Side-chain substitutions in a minibinder against a YceI-like protein

A phenylalanine on a strand was the most distinctive residue of the target site, an aromatic ring among loops bearing proline, leucine and isoleucine. The target was a lipid/polyisoprenoid-binding YceI-like domain-containing protein from Gammaproteobacteria, and the binder was a helical minibinder of 66 residues.

Target sequence: MSIAGSFQVIINSPLGDTEATLNLDVTGESVSGSIYSQDVLQNFSGGAVNGNEVSWEMDLTRPIPLHLICTATVKGNLISGVMRLGAFGDANFSGTRI

Starting binder sequence: SPEEAEEARARRERLYEDMLEIFEIPDYEQAMRRVDEVARSFGPDPELAEALEELREALRERAEAQ

The predicted pose of the binder on its target:
């Protein structure tokens, strides 16, 4: 099953828990996509795919500006991963394909 | 130690709250002055300095887009 698709995830971070919709769009070995949470859509591009693993970086603009370094593994309908939040530590996330 | 972990958590929460307040300030010059004040209150800490530099860059970009 392709990594591409939409996932409903819960993000557990030192700054609190958040729900989000993660969209992954794969072209060759590259990934782009978006995270939609709290009525804010944030796009990213230039990420990489290796087998079932994906990595990307993105800049959040809300509620505060924060550069995220993200990695995830997709297994069928399940996704799990980590977002590195810099000074604020790491957030784990997991969810299911929509 | 438990005390050190609690202090680190409280410090991160204070930084987060300060950044929330600053990012809500629409005026660029006023927001940047508040960043300078927060930087002084936390002192020299590389991780906090990095977070504050990201905030400065975001404020600059916001101002340039207007």

All structures were predicted, and effects on binding were read from their computed interface scores, not measured.

At the start, binder helix 1 laid R12, L15 and M19 against target F88, and Y16, L20 and F23 along target P63, I64 and P65. Helix 3 met target P65, H67 and A87. Below, residues belong to the binder unless assigned to the target. Each variant was compared with the baseline, the best design up to that point.

1. L15→V with E47→K left predicted binding about the same. The shorter V15 lost steady contact with target F88, while A51 gained contact with that ring, perhaps compensating. K47 lay against target A87 as the glutamate had. Neither substitution was kept.

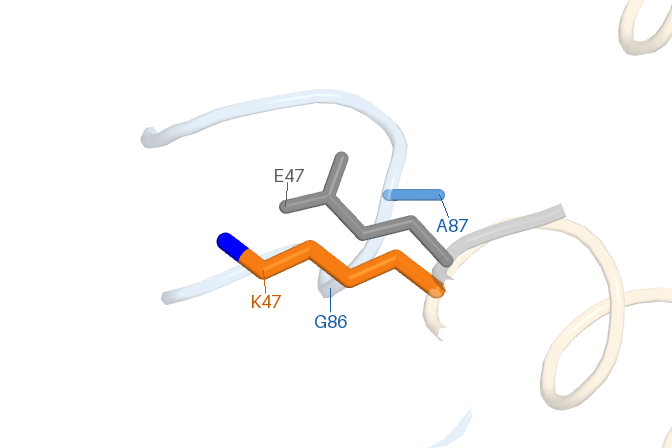
E47→K beside target G86 and A87, with the old side chain in gray, the new one in orange and target residues in blue. Here and below, any dashes link polar atoms that lie close in one sampled model; the description keeps to bonds found in a majority of the models.

2. Y16→R, F23→I and E54→L together were predicted to weaken binding, and the baseline stood. Y16 had rested on target L15, P63 and I64, F23 had met target P65, and E54 had hydrogen-bonded to the backbone of target H67. The variant could not be placed reliably, so a charge among nonpolar groups was only one possible cause.

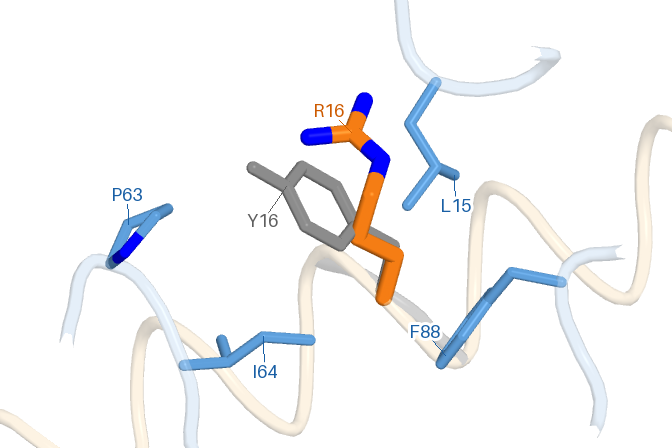
Y16→R overlaid on the baseline pose, with target L15, P63, I64 and F88.

3. R12→A with F23→L had a large positive predicted effect and became the baseline. A12 still touched target F88, and L23 met target I64 whereas F23 had met target P65. E47 also reached target G86, and E54 came near the like-charged target D59. Removing a bulky charge beside the ring may have helped, as may the fit of leucine, but neither was tested alone.

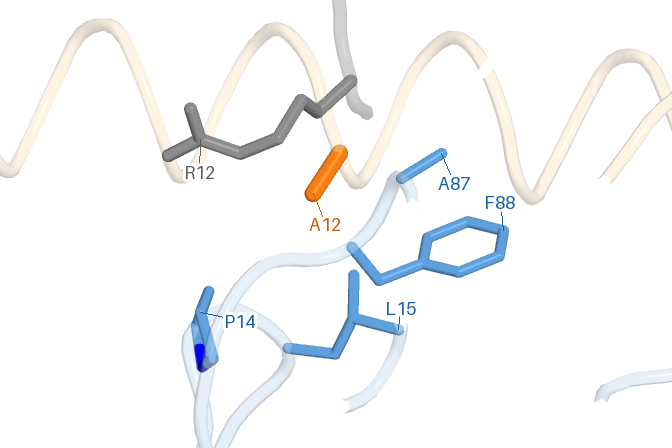
R12→A with target P14, L15, A87 and F88.

4. E13→R was predicted to strengthen binding and was carried forward. Both side chains only grazed target L15, so the contacts did not explain the gain. A positive charge may have better suited a target that is acidic overall.

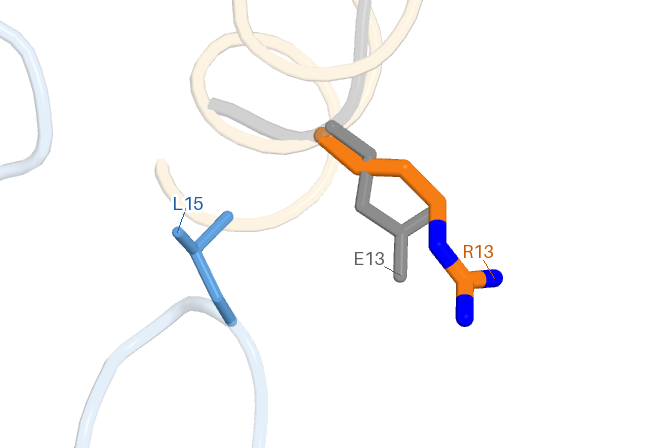
E13→R beside target L15.

5. Y16→M was inferior by the score and was dropped. Methionine kept target L15, I64 and F88 but traded target P63 for target P14. Elsewhere, A12 replaced R9 against target P14, R9 hydrogen-bonded to the backbone of target N12 and S13, and A58 left target P65. This suggested that the tyrosine ring helped seat the binder against the target's P63–P65 loop.

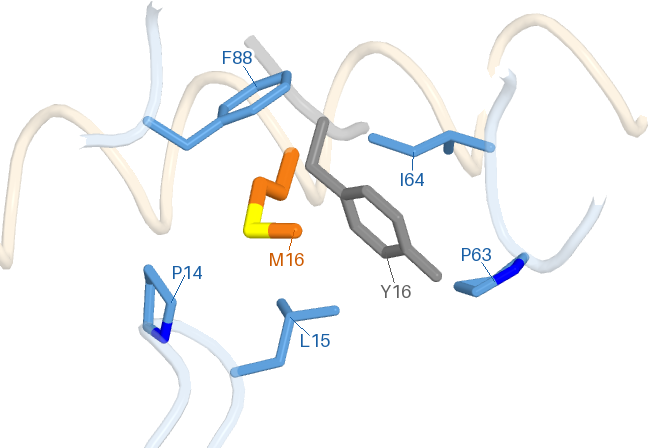
Y16→M among target P14, L15, P63, I64 and F88.

6. With R9→E, R13→E and L48→Y, predicted binding was much weaker, and none was retained. R9 had lain against target P14, while R13 and L48 had brushed target L15 and A87, respectively. No dependable arrangement emerged for the variant. Undoing the substitution from variant 4 probably contributed, although the other two could also have mattered.

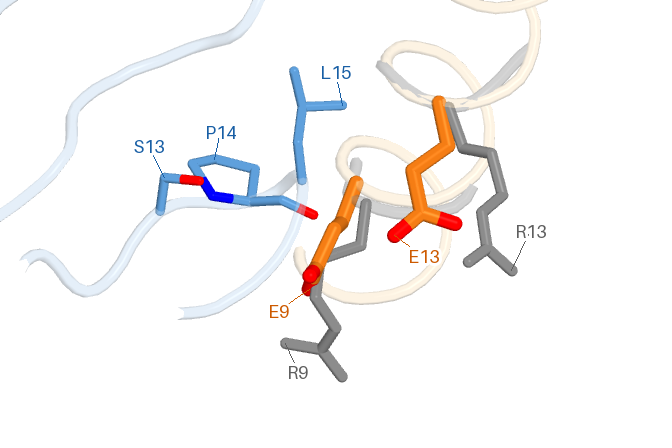
R9→E and R13→E superimposed on the baseline pose, with target S13, P14 and L15.

7. Y16→I had a large negative predicted effect and was discarded. Like methionine, isoleucine gained target P14 and lost target P63, and A58 again left target P65. A new hydrogen bond from R9 to the backbone of target S13 did not rescue it. Nonpolar character alone seemed insufficient at position 16, where a short, β-branched side chain lacks the reach of a ring.

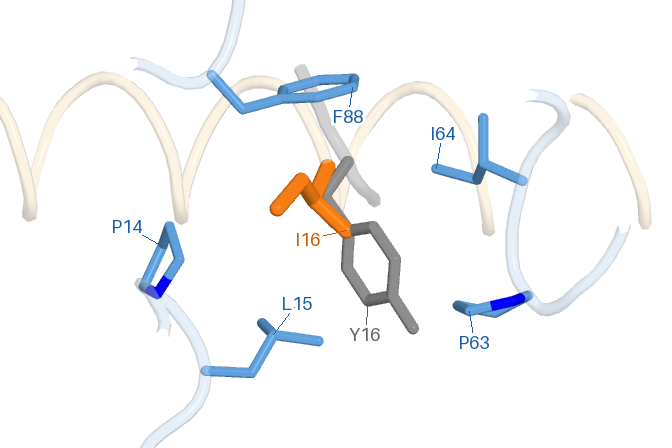
Y16→I among target P14, L15, P63, I64 and F88.

8. L15→F with E47→R was far inferior by the score, leaving the baseline unchanged. F15 touched target A87 as well as target F88, and R47 kept target G86 and A87. L48 settled against target A87, but L55 lost target P65. The extra bulk may have displaced helix 3, though the two substitutions could not be separated.

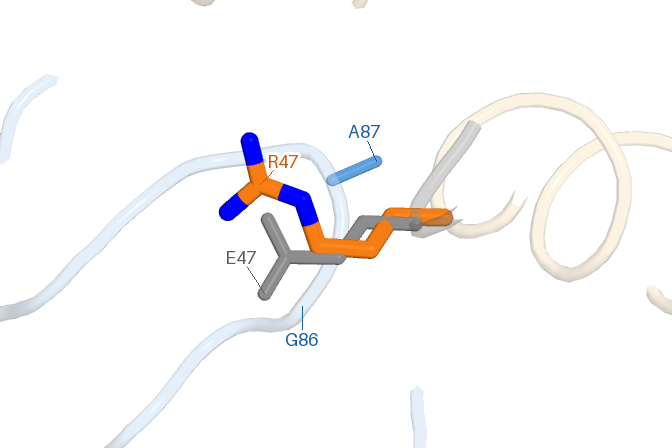
E47→R beside target G86 and A87.

9. E54→K with L55→M made no appreciable difference to predicted binding and was not adopted. K54 exchanged a hydrogen bond to the backbone of target H67 for a salt bridge with target D59 and packing against target P65, L66 and H67. M55 preserved the contact with target P65. The new charge pair may merely have offset the lost bond and the cost of shedding water.

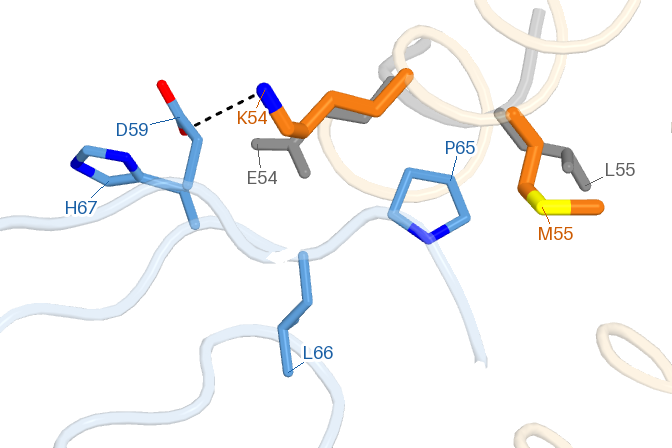
E54→K and L55→M with target D59, P65, L66 and H67.

10. R9→V scored about level with the baseline, which was retained. Valine lay against target P14 as arginine had, and E54 gained contact with target L66. The proline apparently needed only some hydrocarbon to rest on, which either side chain could supply.

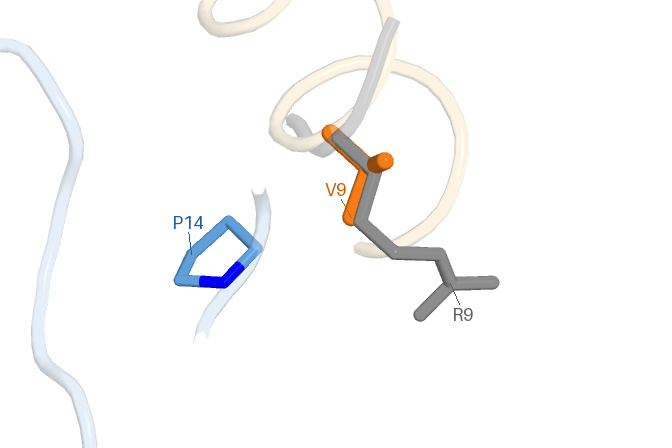
R9→V beside target P14.

11. For L20→V, the predicted effect was neutral, and leucine stayed. Valine only skimmed target P63 and I64, where leucine had packed. E54 gained contact with target P65 as A58 lost it. Position 20 thus appeared to tolerate a smaller nonpolar residue.

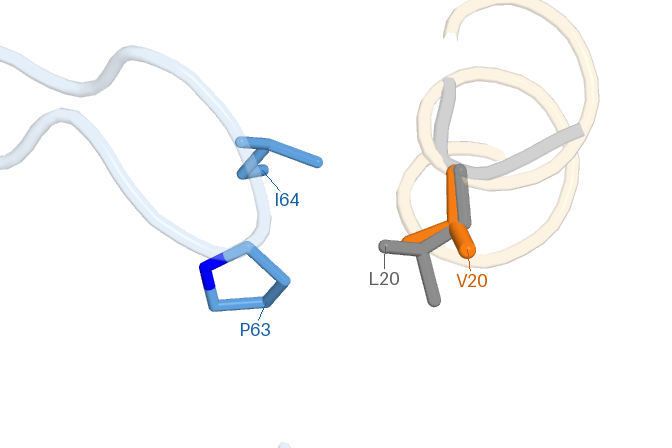
L20→V beside target P63 and I64.

12. M19→V with L55→A was predicted to weaken binding greatly and was set aside. V19 still met target I64 and F88, but A55 no longer held target P65. Y16 also lost target P63, and A58 lost target P65, despite new binder contacts with target P14, A87 and F88. Shortening both side chains probably left the target's P63–P65 loop poorly covered.

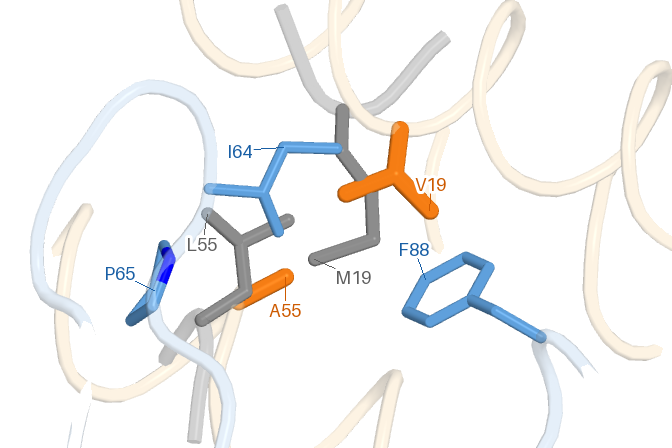
M19→V and L55→A with target I64, P65 and F88.

13. With P2→L, E47→K and L48→V, predicted binding was stronger, and all three entered the baseline. Their own contacts did not explain this: position 2 still had no steady partner, K47 kept target G86 and A87, and V48 still only brushed target A87. R13 gained a hydrogen bond to the backbone of target L15, a possible contributor, but no single substitution could be credited.

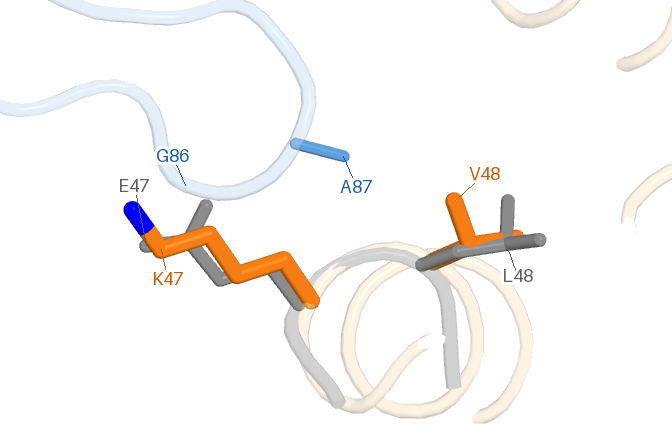
E47→K and L48→V beside target G86 and A87.

14. L15→M, M19→F and A51→Y had a negative predicted effect and were not kept. M15 added target A87, and Y51 packed against target P65 and F88, hydrogen-bonding to that proline's backbone. However, F19 lost target I64, K47 lost target G86, and A58 lost target P65. The added rings may have crowded the space around target F88.

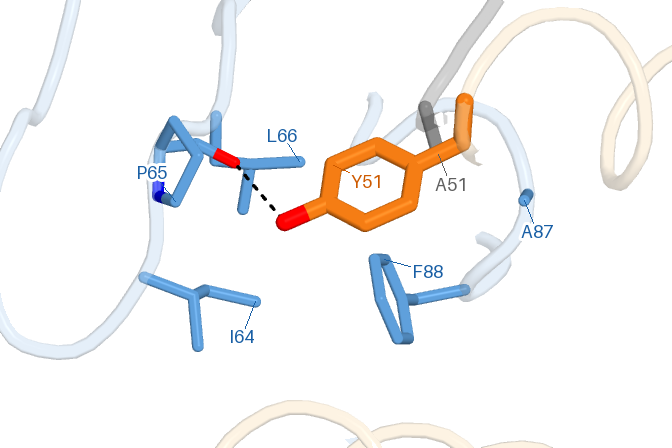
A51→Y among target I64, P65, L66, A87 and F88.

15. Y16→T made predicted binding much weaker, so tyrosine remained. Y16 had spanned target L15, P63, I64 and F88, whereas the variant's placement was too uncertain to assign contacts. Small, polar and β-branched, threonine presumably could not cover that surface.

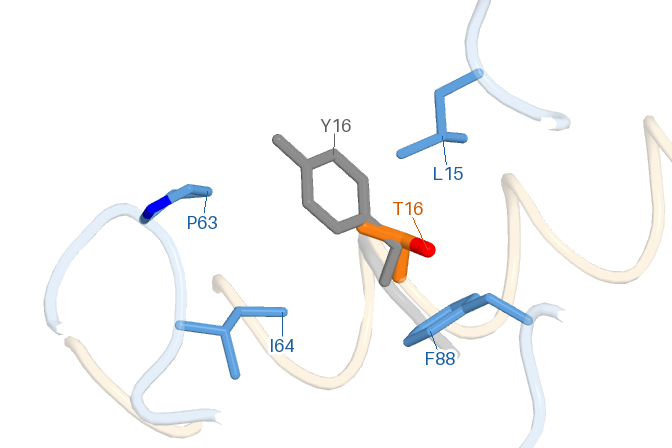
Y16→T overlaid on the baseline pose, with target L15, P63, I64 and F88.

16. M19→V with K47→M was far inferior by the score and was rejected. Both positions kept their target partners, yet Y16 and L20 lost target I64, and R13 lost its hydrogen bond to target L15. Together with variant 12, this suggested that valine filled position 19 poorly, although M19→V was never tested alone.

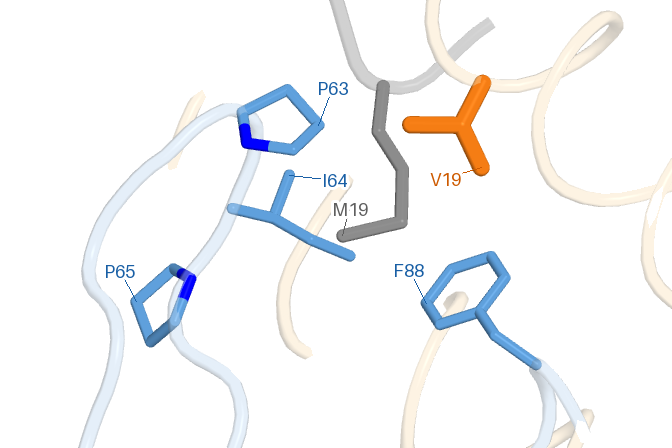
M19→V with target P63, I64, P65 and F88.

The best design overall was variant 13, far superior to the start by the score. It carried P2→L, R12→A, E13→R, F23→L, E47→K and L48→V, and its interface was predicted with confidence.

Final binder sequence: SLEEAEEARARARRLYEDMLEILEIPDYEQAMRRVDEVARSFGPDPKVAEALEELREALRERAEAQ

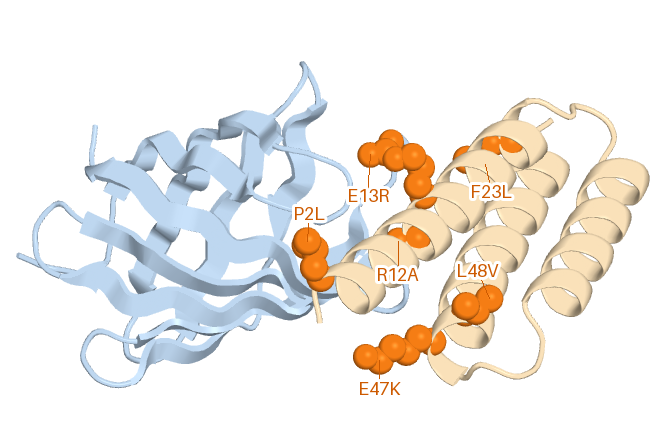
The whole final complex, with the target in pale blue, the binder in pale orange and side chains that differ from the start as orange spheres.

The predictions favored a nonpolar face on helix 1 covering target I64 and F88. The clearest preference was for tyrosine at position 16, which also reached target L15 and P63 and outscored methionine, isoleucine and threonine. Around it lay a flexible M19, a small A12 and leucines at 15 and 23, although the evidence for these came from combined substitutions. Arginine was preferred to glutamate at 13, while positions 9 and 20 tolerated valine.

On helix 3, the favored design placed K47 against target G86 and A87, and the nonpolar L55 and A58 against target P65. The variant with a salt bridge to target D59 brought no predicted gain. The predictions argued against replacing the ring at 16, against combinations that shortened 19 or added aromatic bulk at 15, 19, 48 or 51, and against making positions 9 and 13 both acidic.